# An antibody Fv against a cyclophilin-like protein from Sutterellaceae

An arginine on a target loop stands out at this site, a positive charge beside a surface rich in tyrosines. The target is a cyclophilin-like domain-containing protein from Sutterellaceae, and the binder is an antibody Fv. All structures, and all verdicts on whether a mutation strengthens, weakens or maintains binding, are computed rather than measured.

Target sequence: MTDFIRFTAGGRTFKVELADTPAARAFRKVLPAKLPMLELNGNEKYFHFRDRTFPAAPAVHAKAGDVMLYQDDYVVIFYMTPENSPYTYTRIGRVTDTKDLIRALGSGNVDVSWE

Starting design: VH: QVQLPESGPRLVKPSETLSLTCSVSGESISNVYASWTWIRQHPGKGLEWIGNIYYNGITNYSPSLKTRLTISIDTSKNQFYLRLNSATAADTAVYYCARGDTGGGSEDGGGITLEVWGQGTTVTVSS VL: DIVMTQSPLSLPVTPGEPASISCRSSQSVVDNNGFIFLDWYLQKPGQSPQLLIYLVSMRASGVPDRFSGSGSGTYFTLKISRVEAEDVGVYYCMQSQHFPPTFGQGTKVEIK

Predicted structure:
Amino acid sequence: MTDFIRFTAGGRTFKVELADTPAARAFRKVLPAKLPMLELNGNEKYFHFRDRTFPAAPAVHAKAGDVMLYQDDYVVIFYMTPENSPYTYTRIGRVTDTKDLIRALGSGNVDVSWE
Amino acid sequence: QVQLPESGPRLVKPSETLSLTCSVSGESISNVYASWTWIRQHPGKGLEWIGNIYYNGITNYSPSLKTRLTISIDTSKNQFYLRLNSATAADTAVYYCARGDTGGGSEDGGGITLEVWGQGTTVTVSS
Amino acid sequence: DIVMTQSPLSLPVTPGEPASISCRSSQSVVDNNGFIFLDWYLQKPGQSPQLLIYLVSMRASGVPDRFSGSGSGTYFTLKISRVEAEDVGVYYCMQSQHFPPTFGQGTKVEIK
């Protein structure tokens, strides 16, 4: 476990332990970034990169606290585990301490600063 | 690169059904975040949002067209479709398909950004 | 439905000079968290529309930095800092905060 990134939302900063994946390494390279992340399904915030892609694979199911890549151009924070979802995602990382994560992200769309 | 060619008859008689196909290439139509959208543009006029469909078959229809409109999806063919019943001359337009992002939060919200557009197909409703 | 009103409807421009287009909504298009689903599209002659700006001010892929968007509440502006010949066409604003999504009537930009 050698690499971390951080994001700040709702005035709170969360440490993300990076996965050992090409997606995690590529995502780190586009930081720092302020991303307007959109709420979906009561369990995730996502941002669609329209000008770049990231190397996808291998895909696994998401759990609360995961930072994931969908296909090759959506970065997703899961703050709740998506129950019974058939969809899989490439690992980018995992929030190390999820205390207050849900409250900090809030119930709607949120600006997230990544570094 | 994502492409969205529209196809279907260019001439439709009044009272018949206007039917169009959007063929999606370069991306899976099963994208969880995508809104597969129809838009039209009347001659010499602006743009009108018609409706959309998501990968799971959920649709939203413009209130002005809702009673005549069906949008459907076939994920195995990577296509989505427009049917507009009881066509009239007022339905003469250029029809576009587009890919948008899914919007909305758990508290309601909208948000559709129409990132990729098809080339458009002209449909004339005339006897 | 939300009415989007653009001004001007016709905008003759001289290449190299700035241009500005406004878009006003009949009610606020700001969500409860301050997000604003206000986009700008350009339809060049003989082409389909293309996305220029989303979320008021975010440039779409490949859009030059001479295009900028701003605004809040009910009033929004698209600016072109130095117009080029390739910028001619019809510009539309669109709101998608309130169902159904609605477009402005368009602003035709042409070389005078």

Binder residues are marked HC (heavy chain) or LC (light chain) and numbered sequentially, not by an antibody scheme. Unmarked residues belong to the target.

Initially, the arginine, R50, forms salt bridges with HC D101 and HC E115. CDR-H1 lies among Y46, Y70, Y74 and Y87, while CDR-L1 covers P36, L38 and the stretch from G108 to D111. Each step mutates the running best, which at first is the starting design.

## 1. HC 33 and HC 113

Y to R at HC position 33, with T to K at HC position 113, is predicted to be very harmful. In CDR-H1, HC Y33 nestles among L40, Y46, Y70 and Y74 and hydrogen-bonds to E44; in CDR-H3, HC T113 only grazes R50. The variant has no reliable pose. Losing the ring or placing a positive charge near R50 could each be responsible.

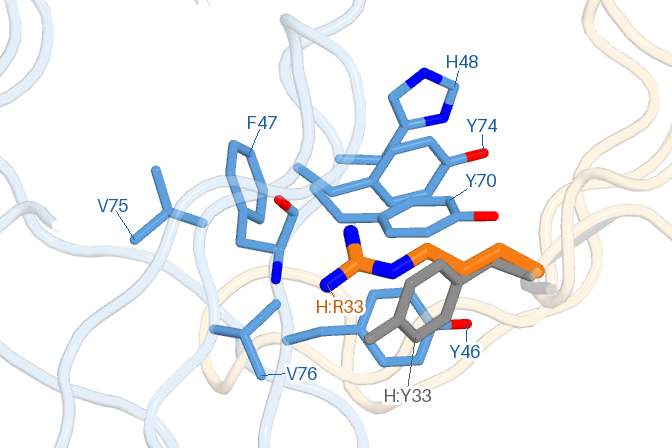
Y (gray) to R (orange) at HC position 33, laid onto the earlier pose, with target residues including Y46, Y70 and Y74 in blue. Only one of the repeated predictions is pictured each time, with dashes for its possible hydrogen bonds; the text follows the consensus of the predictions, so the two can differ.

## 2. HC 33

On its own, Y to W at HC position 33 is predicted to be very harmful. The variant cannot be placed with confidence. Tryptophan is aromatic but bulkier, and lacks the hydroxyl available to E44, so aromaticity alone seems insufficient.

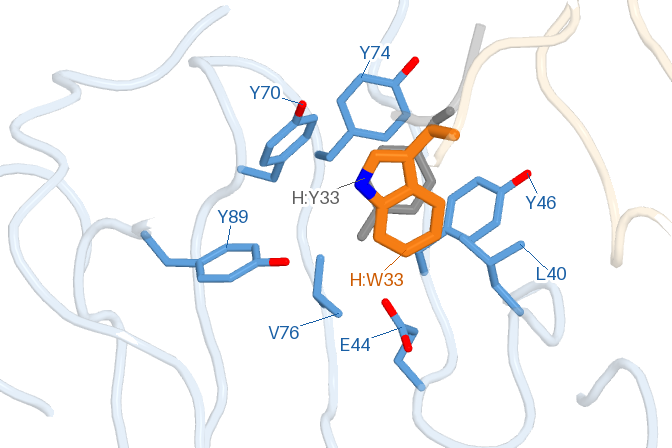
Y to W at HC position 33, with target L40, E44, Y46, Y70 and Y74.

## 3. LC 35

The prediction for F to L at LC position 35 is that it is harmful. This CDR-L1 phenylalanine rests against P36, L38, N109, V110 and D111. The new pose is uncertain, but a smaller, branched side chain probably covers that patch less well.

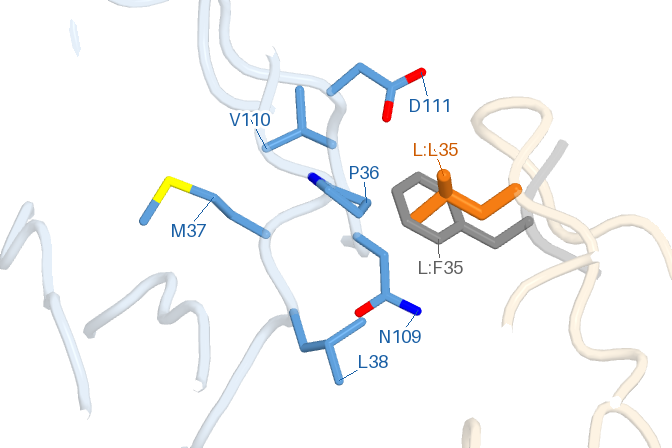
F to L at LC position 35, with target P36, L38 and N109 to D111.

## 4. HC 32

V to Y at HC position 32 is predicted to be helpful, and gives a new running best. The CDR-H1 valine touches Y70 and Y87 and makes a backbone hydrogen bond to Y70. Tyrosine retains these, reaches L40 and E44, and hydrogen-bonds to N41 and E44, apparently filling space that has both nonpolar and polar walls. Nearby, Y74 exchanges its contact with HC N31 for a hydrogen bond with HC D101.

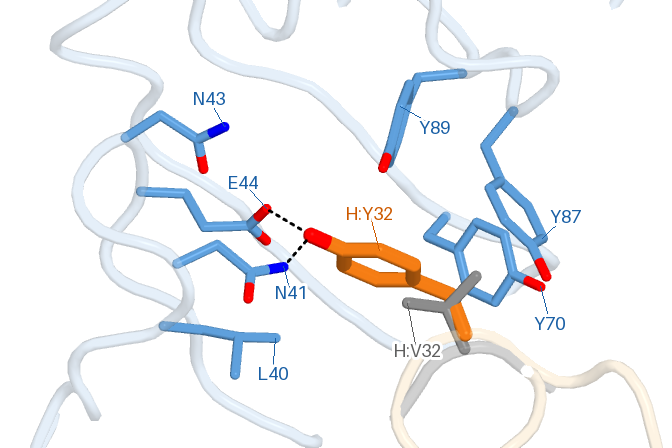
V to Y at HC position 32, with target L40, N41, E44, Y70 and Y87.

## 5. LC 34

Mutating G to Q at LC position 34 is predicted to be harmful. The glycine has no stable target contact, and glutamine merely brushes N109, V110 and D111, while LC N33 loses a hydrogen bond to the N109 backbone. Glycine may permit a CDR-L1 turn that positions its neighbour.

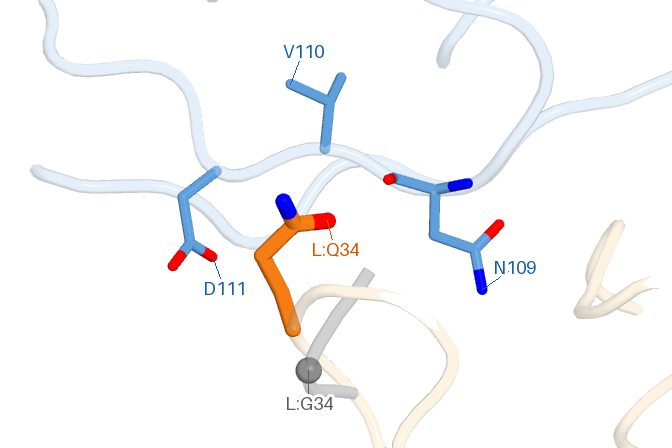
G to Q at LC position 34, with target N109, V110 and D111.

## 6. HC 110

G to K at HC position 110 is predicted to be harmless but no improvement, and is not kept. Neither residue engages the target steadily from this part of CDR-H3. Hydrogen bonds appear from HC Y33 to Y89 and from LC S61 to the R50 backbone, without evident benefit.

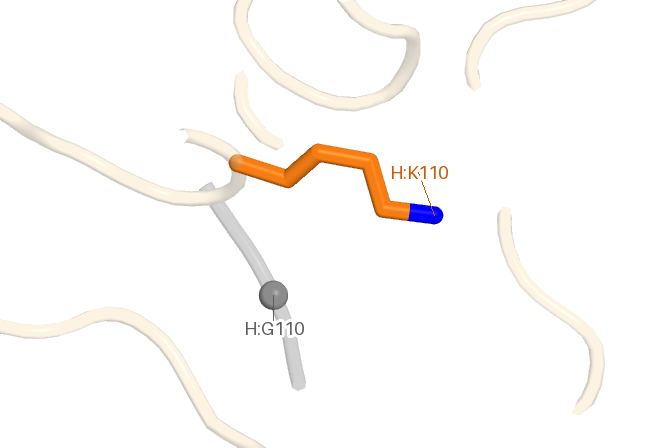
G to K at HC position 110, the old binder laid onto the new pose, with no target residue close enough to draw.

## 7. HC 33

Repeated beside the new HC Y32, Y to W at HC position 33 is again predicted to be very harmful. A well-seated tyrosine, bonded to E44, gives way to an unreliable pose. The larger neighbour evidently does not compensate.

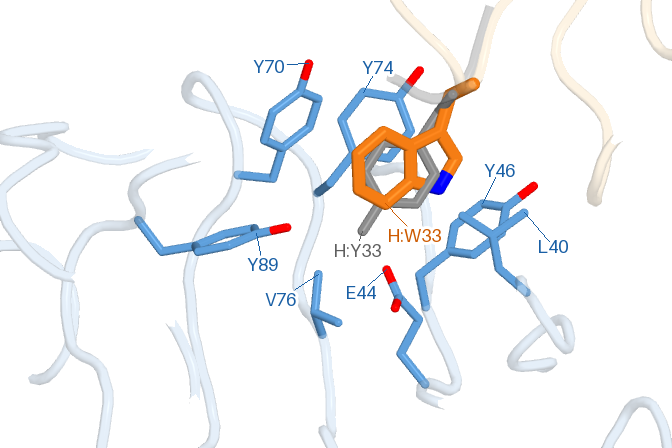
Y to W at HC position 33, with target E44, Y46, Y70, Y74 and Y89.

## 8. HC 101 and LC 35

Together, D to Y at HC position 101 and F to L at LC position 35 are predicted to be very harmful. In CDR-H3, HC D101 hydrogen-bonds to H48 and Y74 and forms a salt bridge with R50, which neutral tyrosine cannot do. No dependable pose emerges. The leucine is unfavourable alone in step 3, and removing the acid plausibly adds to the damage.

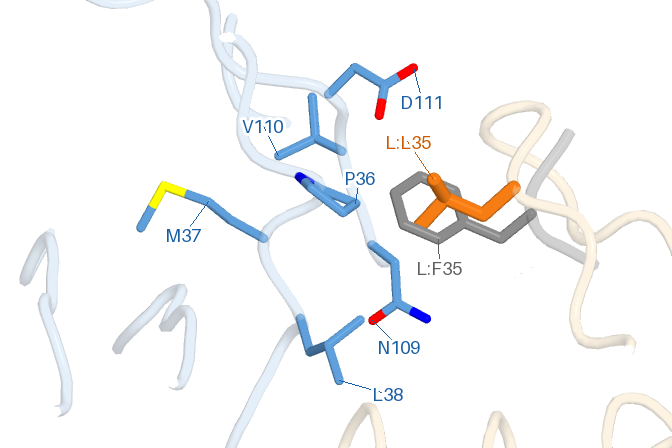
F to L at LC position 35, with target P36, L38 and N109 to D111.

## 9. HC 115

E to D at HC position 115 is predicted to be helpful and is carried forward. Both acids form a salt bridge from CDR-H3 to R50, but aspartate also lies against the arginine, suggesting that the shorter side chain fits more snugly. Elsewhere, HC N31 switches its hydrogen bond from Q71 to Y74 and HC Y33 gains one to Y89, while HC D101 loses its Y74 bond and its packing against H48.

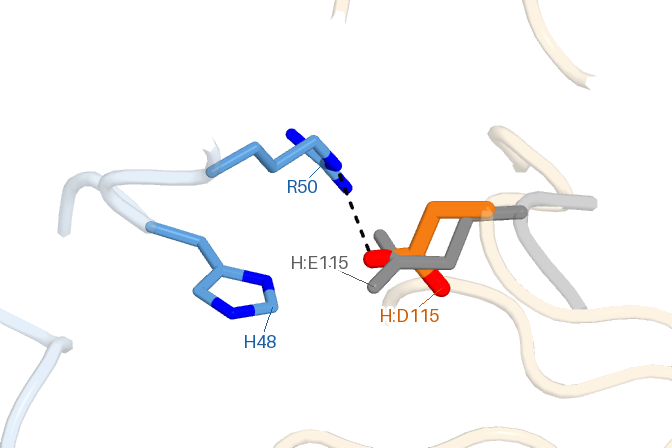
E to D at HC position 115, with target H48 and R50.

## 10. HC 106 and LC 60

Combining S to R at HC position 106 with A to F at LC position 60 is predicted to be harmful. HC position 106 has no lasting target contact before or after. The CDR-L2 phenylalanine reaches R50, unlike alanine, but HC T102 loses its L40 contact and backbone hydrogen bond to Y46. Either mutation might displace CDR-H3.

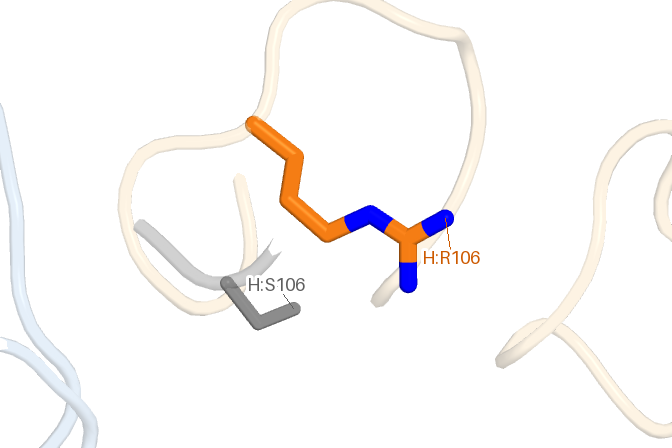
S to R at HC position 106, the old binder laid onto the new pose, with no target residue near enough to show.

## 11. HC 102 and LC 37

T to V at HC position 102 and F to H at LC position 37 are jointly predicted to be harmful. Valine preserves the threonine's L40 contact and backbone bond to Y46. In CDR-L1, histidine trades the phenylalanine's contact with L38 for a hydrogen bond to N109. Lost nonpolar contact is a plausible cause, although neither mutation is tested alone.

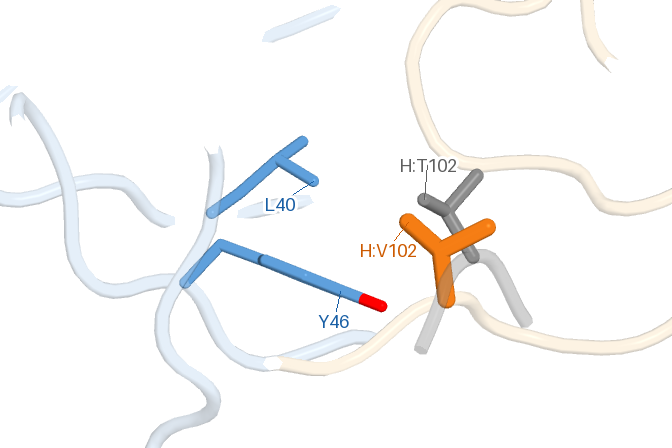
T to V at HC position 102, with target L40 and Y46.

## 12. HC 109

The mutation G to Q at HC position 109 is predicted to be neutral, so the running best stands. Neither residue holds a target contact; as in step 6, this stretch of CDR-H3 seems tolerant.

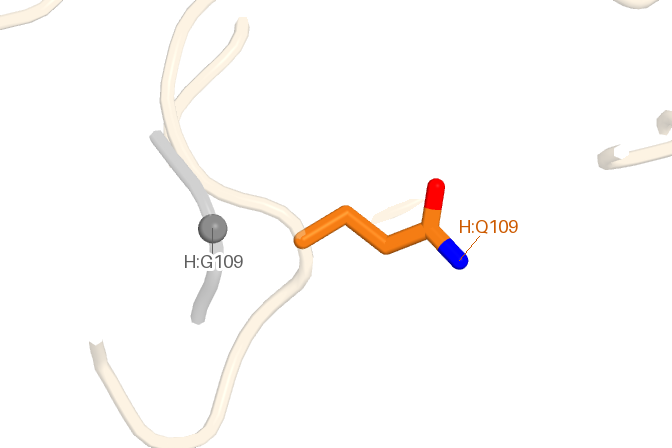
G to Q at HC position 109, with no target residue close enough to draw.

## 13. HC 102 and LC 98

T to R at HC position 102, with H to Y at LC position 98, is predicted to be helpful, and both are kept. Arginine still touches L40, presumably through its aliphatic stem, and the backbone bond to Y46 passes to HC G103. LC position 98, in CDR-L3, has no persistent contact either way. HC Y32 lets go of E44, and LC D31 loses its hydrogen bond to N109. These contacts do not explain the gain, and neither mutation can be credited alone.

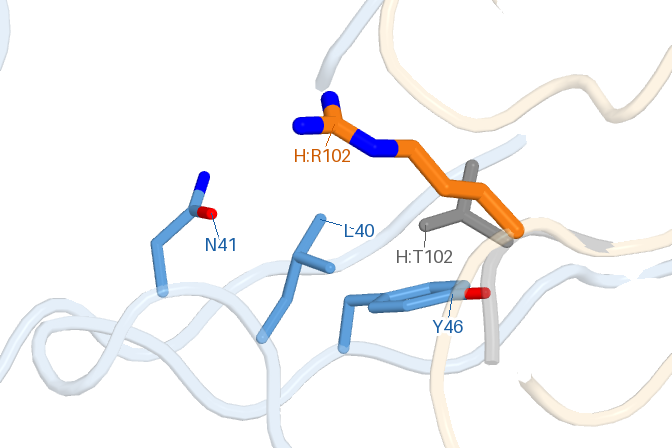
T to R at HC position 102, with target L40, N41 and Y46.

## 14. HC 30

Changing S to P at HC position 30 is predicted to be very harmful. Proline keeps the serine's backbone hydrogen bond to Y87 and adds one to Y70, but HC Y32 no longer packs against Y70 and HC D101 loses its bond to H48. The rigid ring may distort CDR-H1.

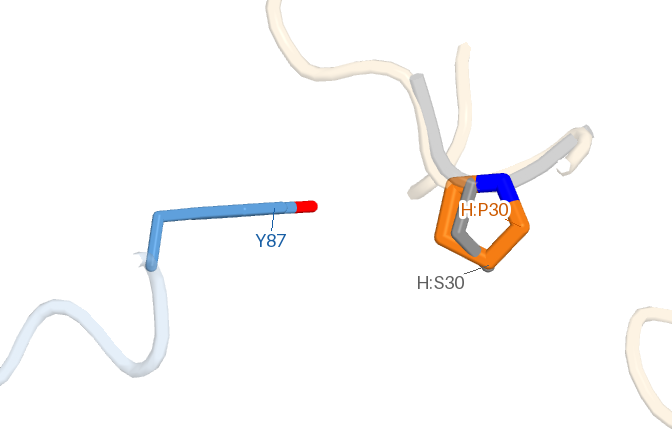
S to P at HC position 30, with target Y87.

## 15. HC 55 and LC 31

Y to K at HC position 55 and D to K at LC position 31 are predicted to be very harmful as a pair. The CDR-H2 lysine keeps the tyrosine's contact with Y87 and adds a hydrogen bond, while LC position 31 loses its faint contact with N109. Hydrogen bonds vanish between HC D101 and H48, HC G103 and Y46, and LC N33 and N109. The added positive charge may unsettle the interface broadly, but the mutations' shares are unknown.

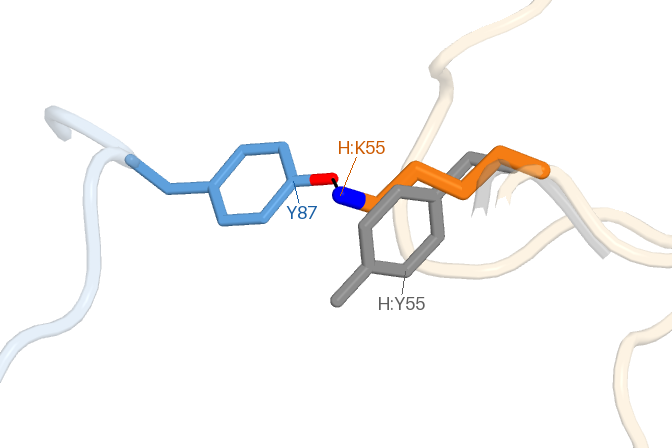
Y to K at HC position 55, with target Y87.

## 16. HC 115

D to Q at HC position 115 is predicted to be very harmful. Glutamine still touches R50 but forms no salt bridge. Among other shifts, HC G103 loses its Y46 bond and LC M58 leaves F47, while HC Y32 regains its E44 bond. Since similarly sized glutamate does form the bridge, the missing charge is the likeliest cause.

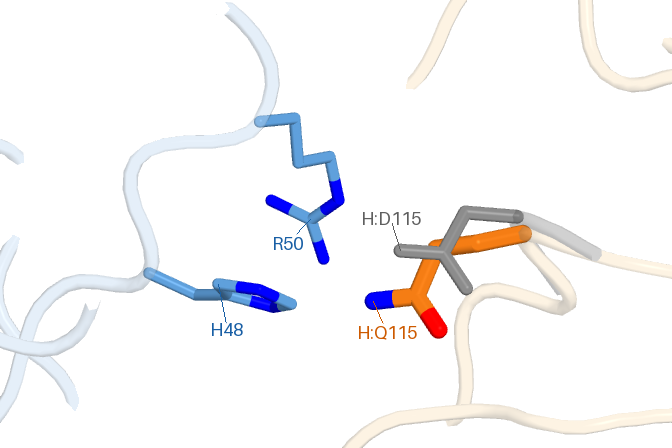
D to Q at HC position 115, with target H48 and R50.

## 17. HC 103

For G to A at HC position 103, the predicted effect is harmful. The glycine's backbone hydrogen bond to Y46 gives way to glancing contacts with E39, L40 and Y46. Even a methyl group may keep CDR-H3 from approaching this strand closely.

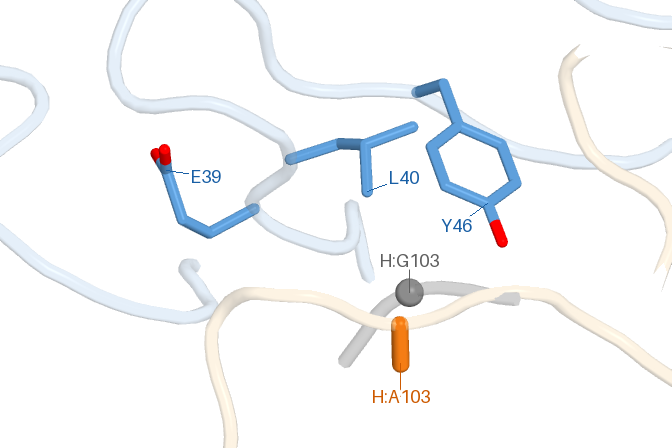
G to A at HC position 103, with target E39, L40 and Y46.

## The resulting design and the target's preferences

The best design overall comes from step 13 and is predicted to be far better than the start. It carries HC Y32, HC R102, HC D115 and LC Y98.

Final design: VH: QVQLPESGPRLVKPSETLSLTCSVSGESISNYYASWTWIRQHPGKGLEWIGNIYYNGITNYSPSLKTRLTISIDTSKNQFYLRLNSATAADTAVYYCARGDRGGGSEDGGGITLDVWGQGTTVTVSS VL: DIVMTQSPLSLPVTPGEPASISCRSSQSVVDNNGFIFLDWYLQKPGQSPQLLIYLVSMRASGVPDRFSGSGSGTYFTLKISRVEAEDVGVYYCMQSQYFPPTFGQGTKVEIK

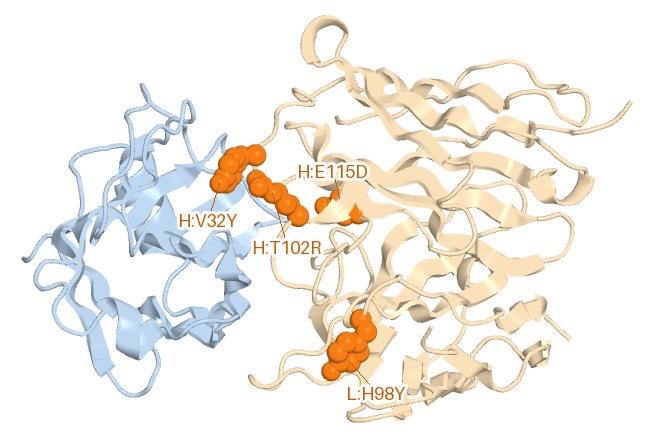
The whole final complex, with the target pale blue, the binder pale orange and side chains that differ from the start as orange spheres.

The predictions favour a binder that meets each patch with matching chemistry. The tyrosine-rich surface suits tyrosines at HC positions 32 and 33, offering rings for packing and hydroxyls for N41, E44 and Y89. R50 suits acids at HC position 115, preferably aspartate, and probably at HC position 101. The patch around P36 and L38 suits phenylalanine at LC position 35, and possibly at LC position 37. HC R102 and LC Y98 are supported only as a pair.

The predictions also favour keeping glycine at HC position 103 and LC position 34. They disfavour tryptophan at HC position 33, proline at HC position 30, a neutral amide at HC position 115, and paired lysines at HC position 55 and LC position 31. A new contact is therefore best judged alongside what the surrounding loops give up to make it.